The binder covered a patch near the C-terminus of a phosphoglycolate phosphatase from Companilactobacillus, where a short strand lay between helices. The surface combined an exposed backbone edge with a few hydrophobic side chains and many charged ones, mostly acidic.

The target sequence was: MKYIFFDFDGTIANTKLGTVKALAYMAQTLKLDDLGPDTYQKFIGPAITESLGKFYPDLPKSRYQEAIDAYDAYYKTEGLYQLTLYPQIEDVLAALKDDGYQLYISSAKVESLIKKLITHLNLDDYFTGLYGASEDEITRSSKEDILKYALENAQAKKDESIIIGDRATDIIGGIKNNIHTLGITYGFGSFQELREAGAESILEDPTELPSEIRSF

The starting design, a 65-residue minibinder, was: MRFRSRFYYDDDAADADADRIRERGLQRLEDLLAAAGVDDYDLLDETKRDADGRSFFEFTIDERR

This is the structural model for those sequences.
């Protein structure tokens, strides 16, 4: 194992507050039903267009850009920094770097926002590369496509690469790219979701990451 | 699938209290596995310390194919 790809939302940082508020703002702006924080939490992980299709099935695709623009109007200003790091995650990143791994972000969040967040959190020195969705959140938006893009730019060997994430889309994206998969339950997904997605390993505590990665 | 779960306990606790924490942790793990339909697995049970010196019980589950 040499190349470690992390999801951001629900894996490095708890982004629920800013995301839920941005989705509520989106719903108000488009005059859609407010689905509430528990439903909006399920938007965290998958591409926003996938979640719109699932949770607003009557919203025509012709309105998806309007929805994304409204979400972004709040998220890029008010919501972006409404987050917290998960406990001990910085110590875990330091330990993995000290063990000689190359660390990356591979996230459905827009790549320019990932870069802003990593700088805001003072995490720049841990990551070799930061990979996210395209600015339009459509051209490159699936976890599979983003991870493929990340692997190519990192020049990472697939048999020496692992994806770490909290949602089924992270695990499925890793399997489709033929890399190792590790699910974590301290984020927004469940043990059942990660197991059903086919995760090779599942952890509850971020401090277990260095020892588990060494066992691959 | 491999699953790993930790349950911290106080080194100064009586042995009976540590045993109760272990039993409660194992029961939680078994309930989680049952709810997810995992019924055929190997279990490894270890007592360990973390880098800060805190003691924990670690259960490692290896699901049989």
């Amino acid at each position: 194992m040499k190349y470690i790809f992390f999801d951001f939302d629900g894996t490095i940082a708890n982004t629920k507050l800013g995301t839920v508020k941005a989705l509520a703002y989106m719903a108000q702006t488009l005059k859609l039903d407010d689905l509430g924080p528990d439903t909006y939490q399920k938007f965290i992980g998958p591409a926003i267009t996938e979640s719109l299709g699932k949770f607003y099935p009557d919203l025509p695709k012709s309105r998806y850009q309007e929805a994304i623009d409204a979400y972004d109007a709040y998220y890029k200003t008010e919501g972006l920094y409404q987050l917290t790091l998960y406990p001990q995650i910085e110590d875990v990143l330091a330990a993995l770097k000290d063990d000689g791994y190359q660390l990356y972000i591979s996230s459905a969040k827009v790549e320019s926002l990932i870069k802003k967040l990593i700088t805001h959190l003072n995490l720049d020195d841990y990551f070799t590369g930061l990979y996210g969705a395209s600015e339009d959140e459509i051209t490159r938006s699936s976890k599979e496509d983003i991870l493929k893009y990340a692997l190519e730019n990192a020049q990472a060997k697939k048999d020496e690469s692992i994806i770490i994430g909290d949602r089924a889309t992270d695990i499925i994206g890793g399997i489709k790219n033929n890399i190792h998969t590790l699910g974590i339950t301290y984020g927004f997904g469940s043990f059942q979701e990660l197991r059903e997605a086919g995760a090779e390993s599942i952890l509850e505590d971020p401090t277990e990451l260095p020892s588990e990665i060494r066992s691959f | 699938m491999r699953f790993r779960s930790r349950f911290y306990y106080d080194d100064d606790a009586a042995d009976a209290d540590a045993d109760r924490i272990r039993e409660r942790g194992l029961q939680r793990l078994e309930d989680l596995l049952a709810a997810a339909g995992v019924d055929d697995y190997d279990l490894l049970d270890e007592t360990k310390r973390d880098a800060d010196g805190r003691s924990f019980f670690e259960f490692t589950i290896d699901e049989r194919r």

In that design, the binder's first strand paired with the target's backbone at E200 and I202, while its helix lay against the target's F191. Throughout, positions up to 65 are the binder's and higher ones are the target's. All structures and changes in binding were predicted, and none was measured. Each candidate was built from and compared with the best design so far, called the reference.

The first candidate was M1I/R28M. The binder's M1 lay against the target's F191, R195 and I202, and R28, on the helix, formed a salt bridge with E204. Per the model, the pair probably impaired recognition severely. No reliable complex emerged. Methionine cannot keep the salt bridge, and branched isoleucine may fit poorly where a flexible chain had been, but the effects were not separated.

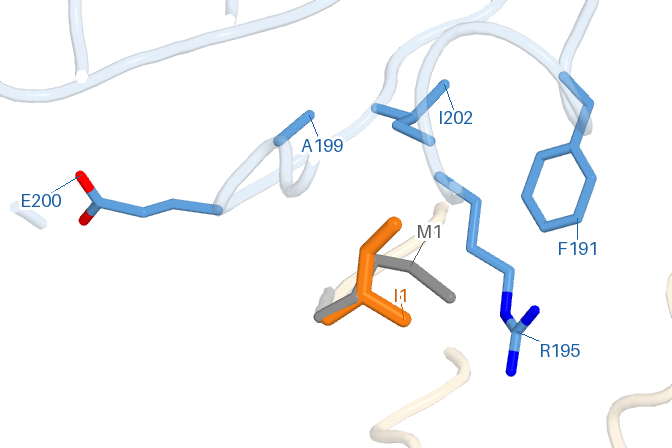
M1I near the target's F191, R195 and I202, with the old side chain gray, the new one orange and target residues blue. Each close-up shows one of several predicted models, with close polar atoms joined by dashes; a bond that most other predictions lack is treated as absent in the text.

In R4Y/V38F/R54H, the original R4 paired with the backbone of the target's I202 and bridged to E212, loop residue V38 touched R195, and R54 grazed Q88. Relative to the reference, these swaps made a far poorer predicted binder. Its placement was uncertain. Lost charge at position 4 or extra bulk at 38 could have been responsible.

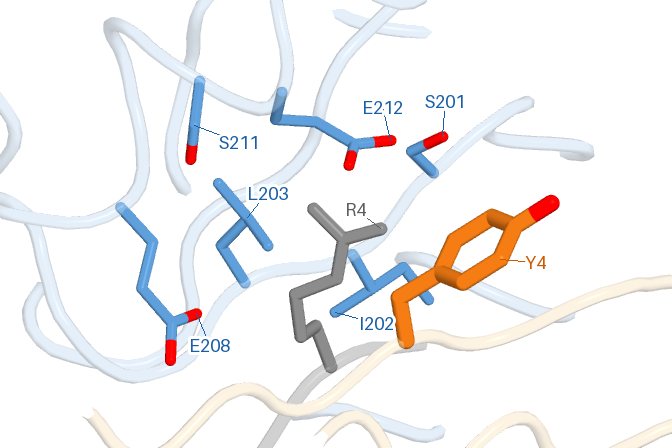
R4Y beside the target's I202, L203 and E212.

Next came R6Q/R20A/E58R. R6 hydrogen-bonded to the target's T207 and bridged to E208, R20 had no steady contact, and E58, on the third strand, sat near the like charge of E208. Its predicted binding was judged better, and it became the reference. Q6 hydrogen-bonded to D205 and T207, while R58 took over the bridge to E208. Turning repulsion into attraction probably helped, although no swap was tested alone.

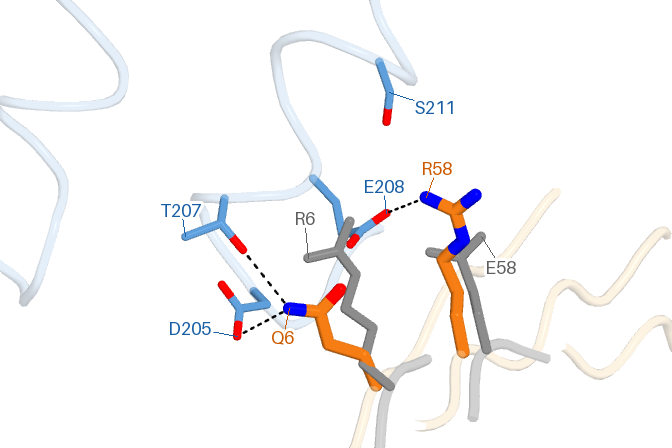
R6Q and E58R with the target's D205, T207 and E208.

F3L/R4K changed neighbors on the first strand. F3 touched the target's F191, I202 and E204, while R4 paired with the target's backbone, touched L203, hydrogen-bonded to S211 and bridged to E212. The prediction classed it as roughly affinity-neutral, and the reference stayed. L3 retained F191 and I202 but not E204. K4 lost the bond to S211 but kept the pairing and bridge, suggesting that the smaller residues preserved the essentials.

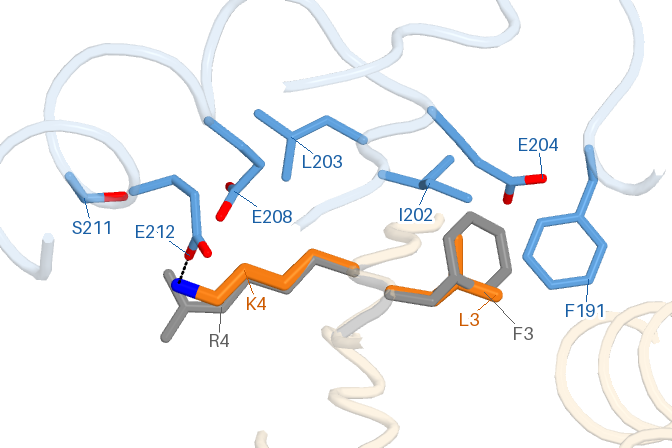
F3L and R4K along the target's F191, I202, E204 and E212.

F3L/D40S/D45I combined the same swap of F3, still against the target's F191, I202 and E204, with changes to a loop aspartate and a second-strand aspartate, neither in steady contact. The model indicated that recognition probably improved, and all three were carried forward. L3 kept the partners of F3, and S40 and I45 gained none. The contacts did not explain the gain, though isoleucine suits a strand better than aspartate does.

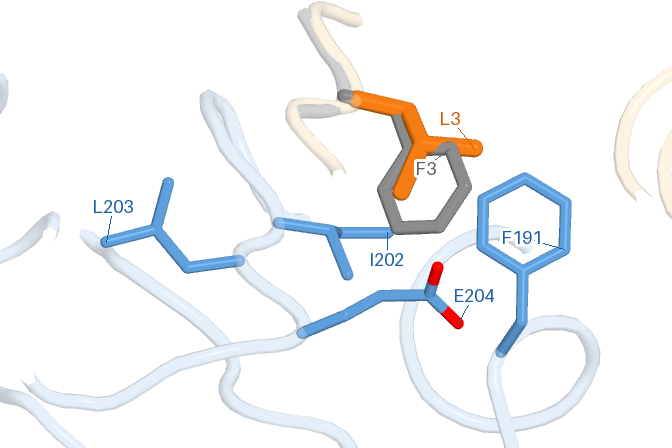
F3L among the target's F191, I202 and E204.

A36L altered a helix residue that rested on the target's F191 and made a backbone hydrogen bond to R195. Compared with the reference, it was predicted to be a much poorer binder. The model could not dock it convincingly. The helix probably approached the target too closely here to admit leucine.

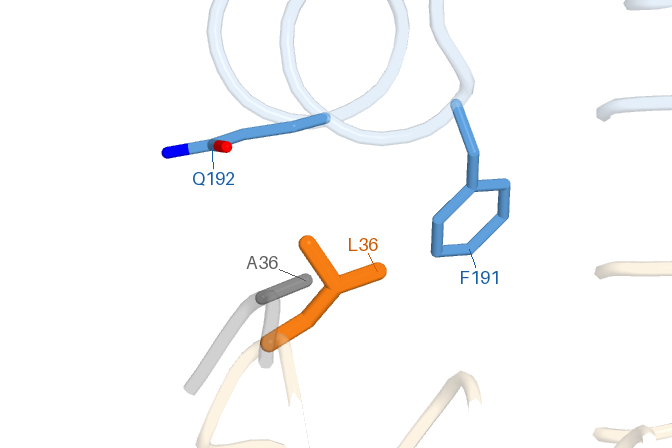
A36L next to the target's F191 and Q192.

L3V changed the leucine lying against the target's F191, I202 and E204. Its computed binding was judged worse. V3 reached only F191, and the backbone bond from A36 to R195 disappeared. Valine was apparently too short for a space that both leucine and phenylalanine had spanned.

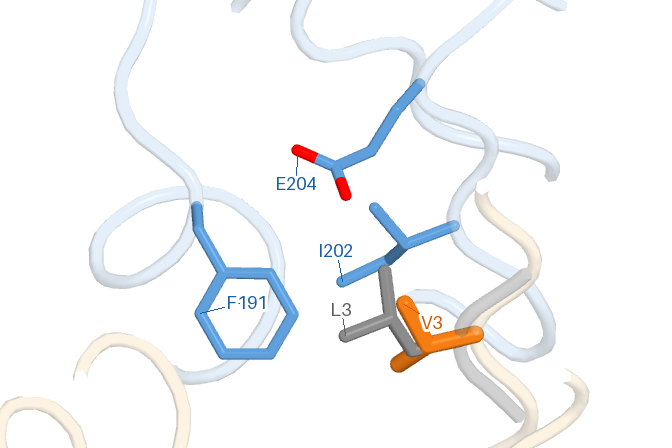
L3V with the target's F191, I202 and E204.

R4K/I21V revisited R4, which paired with the target's I202 and E204 and bridged to E212, and changed I21, a helix residue without steady target contact. This candidate was classed as affinity-enhancing in the prediction and became the reference. K4 kept those interactions and also lay against E212, V21 stayed out of contact, and Q6 traded its hydrogen bond to D205 for one to E208. Since R4K had also appeared in a neutral pair, lysine could not be given the credit alone.

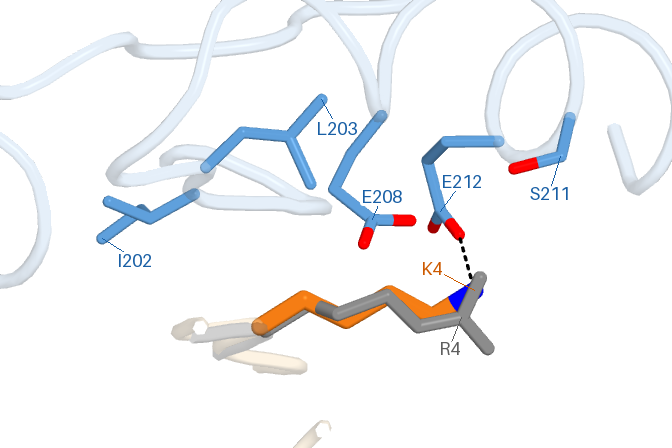
R4K near the target's I202, L203 and E212.

In K4R/S5Y/S40D, the outgoing K4 bridged to the target's E212, S5 hydrogen-bonded to E204, and S40 had no steady partner. According to the model, recognition probably suffered greatly. No dependable arrangement was found. Earlier references had accommodated R4 and D40, so suspicion fell on tyrosine, a large ring replacing a small hydrogen-bonding residue.

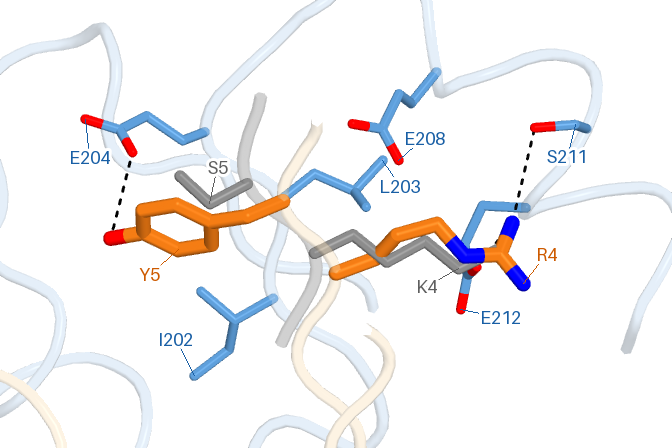
K4R and S5Y beside the target's E204 and E212.

R28K/A36L changed the arginine bridging to the target's E204 and the alanine touching F191, Q192 and R195. The result was a far weaker predicted binder than the reference. Its position on the target was unresolved. A36L had been similarly damaging alone, so little could be learned about lysine at 28.

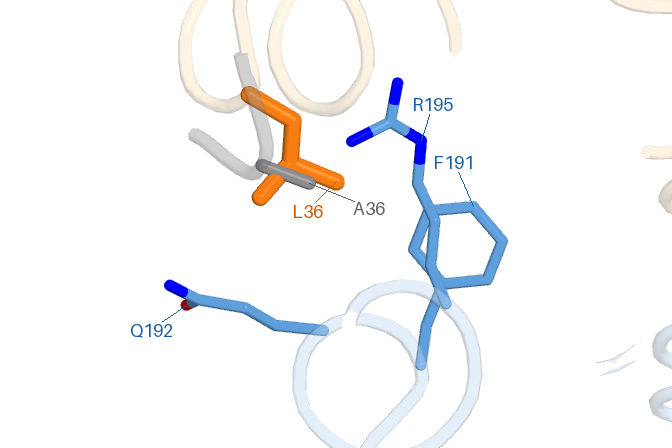
A36L near the target's F191, Q192 and R195.

K4I/A36L/R58Q replaced the residues bridging to the target's E212 and E208, along with the alanine against F191. Its modelled binding was judged much worse. It lacked a credible binding mode. Removing positive charges that faced glutamates may have hurt, but A36L could have sufficed.

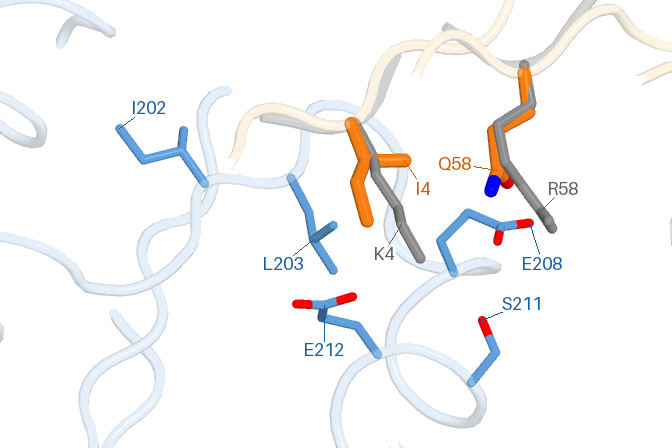
K4I and R58Q opposite the target's E208 and E212.

M1H/Q6H acted at both ends of the first strand. M1 touched the target's F191, R195 and I202, and Q6 hydrogen-bonded to T207 and E208. It was classed as strongly affinity-reducing in the prediction. With no trustworthy complex, the cause remained uncertain: a rigid, polar ring may reproduce neither methionine's hydrophobic fit nor glutamine's hydrogen-bond geometry.

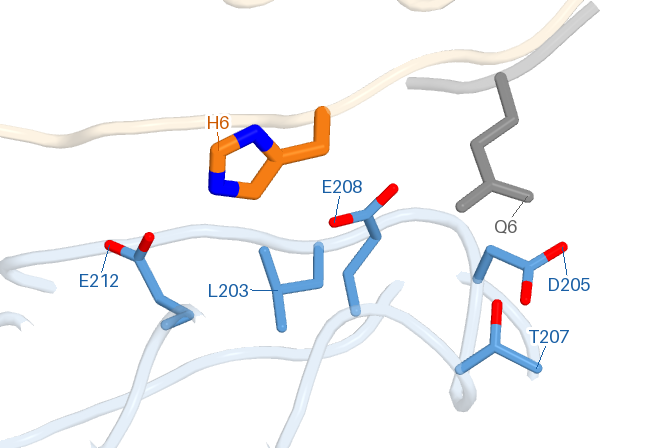
Q6H near the target's D205, T207 and E208, with the variant laid onto the earlier design's pose.

R28E/R58K changed the arginines bridging to the target's E204 and E208. Per the model, recognition was probably much impaired. The binder could not be placed with confidence. R58K conserved charge, whereas R28E would set an acid opposite E204, making it the likelier cause.

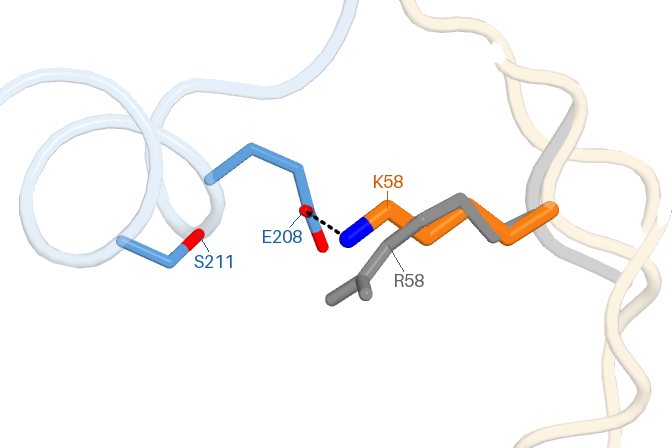
R58K with the target's E208 and S211.

A35S changed a helix residue that only brushed the target's Q192. It made an about equivalent predicted binder and was not kept. Serine brushed Q192 just as lightly, suggesting that this peripheral position had room for a hydroxyl.

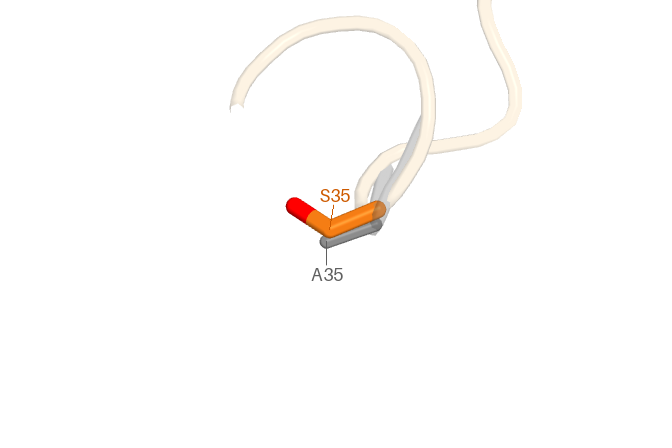
A35S, with no target residue close enough to be drawn.

K4E/L32M altered the lysine bridging to the target's E212 and a helix leucine resting on F191. Its predicted binding was judged far worse. M32 still touched F191 and E4 kept the backbone pairing, but E4 now faced the like charges of E208 and E212. L3 also lost touch with E204, and R58 no longer lay snugly against E208. Repulsion was the likeliest explanation, although L32M was not tested separately.

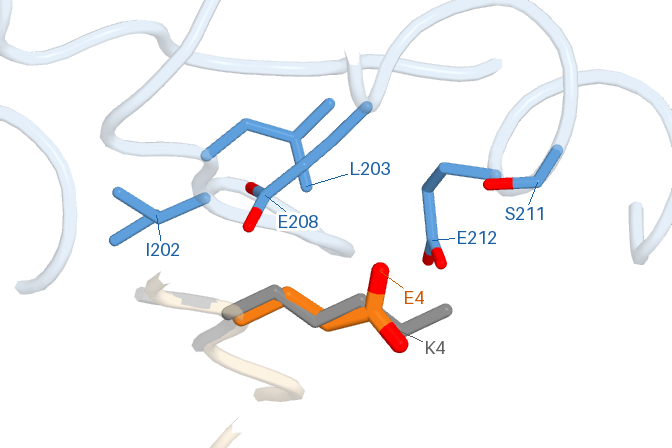
K4E facing the target's E208 and E212.

K4L/L32F/E63M changed the same two residues, against the target's E212 and F191, plus E63, which bridged to R195 from the third strand. The model classed it as sharply affinity-reducing. No convincing complex formed. The swaps removed the charges behind both bridges and added bulk beside F191, any of which might have mattered.

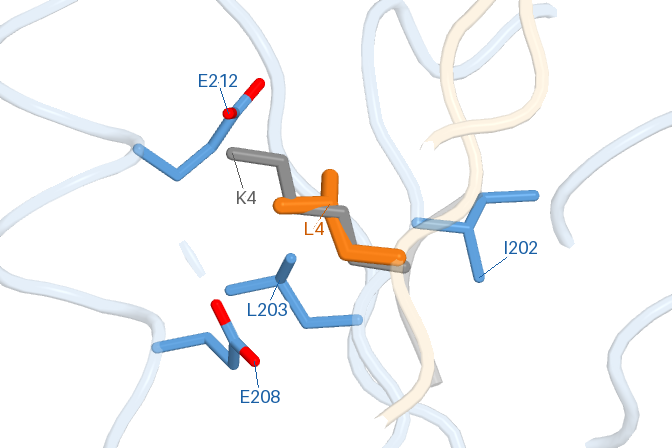
K4L beside the target's L203, E208 and E212.

L26R changed a helix residue with no steady target contact. By the model's account, it probably enhanced recognition, and it was carried forward. R26 made no steady contact either, although Q6 gained a backbone hydrogen bond to the target's D205. The benefit was presumably indirect, perhaps through the binder's fold or a more positive overall charge near an acidic surface.

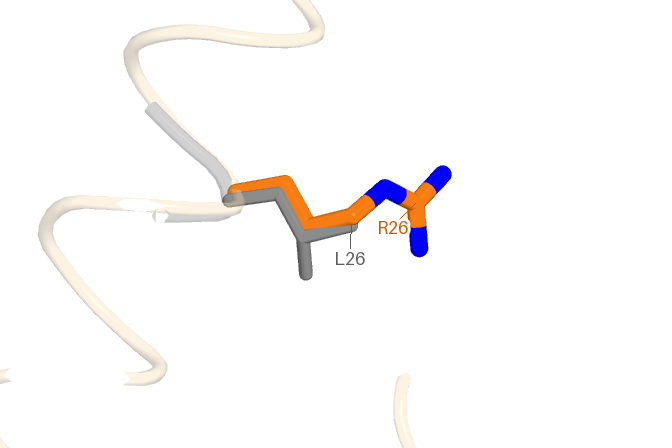
L26R, with no target residue near enough to be shown.

R58N/E63R changed the third-strand residues bridging to the target's E208 and R195. Relative to the reference, it was expected to be a much poorer binder. The complex was poorly defined. Asparagine could not supply a salt bridge, and R63 would confront another arginine, so both swaps plausibly contributed.

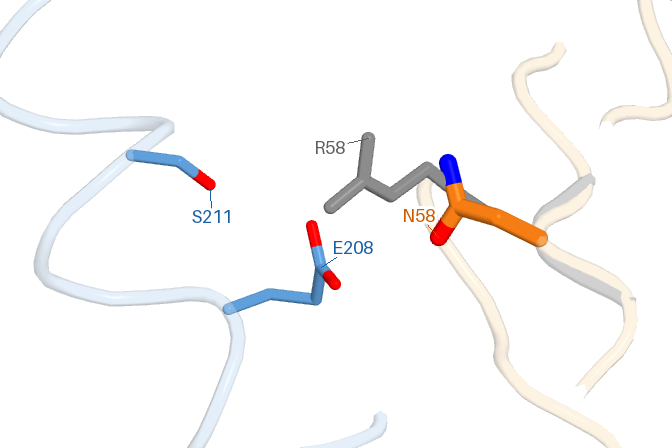
R58N near the target's E208 and S211.

The best design overall was therefore the reference established by L26R, carrying F3L/R4K/R6Q/R20A/I21V/L26R/D40S/D45I/E58R. It was predicted to bind far better than the starting design, with a confidently modelled interface.

Its sequence was: MRLKSQFYYDDDAADADADAVRERGRQRLEDLLAAAGVDSYDLLIETKRDADGRSFFRFTIDERR

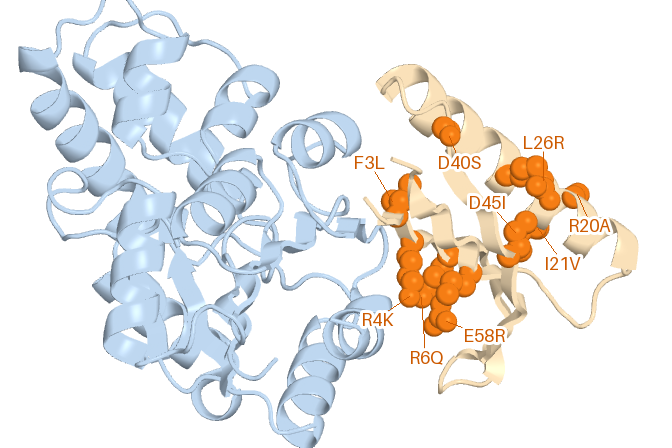
The final complex, with the target pale blue, the binder pale orange and side chains that differ from the start as orange spheres.

The predictions favored a binder whose first strand paired with the target's backbone at E200, I202 and E204, and whose M1, L3, L32, L33 and A36 gathered around the target's F191. Position 3 needed the reach of leucine or phenylalanine, and position 36 favored small alanine over leucine. Around this hydrophobic center, the preferred designs matched the target's charges: lysine or arginine at 4 for E212, arginine at 28 for E204 and at 58 for E208, and glutamate at 63 for R195. Serine at 5 and glutamine at 6 added hydrogen bonds. These polar preferences rested on combined swaps and were less certain individually. The changes to avoid were shortening position 3 to valine, crowding position 36 and probably 5, and removing salt bridges or placing like charges face to face.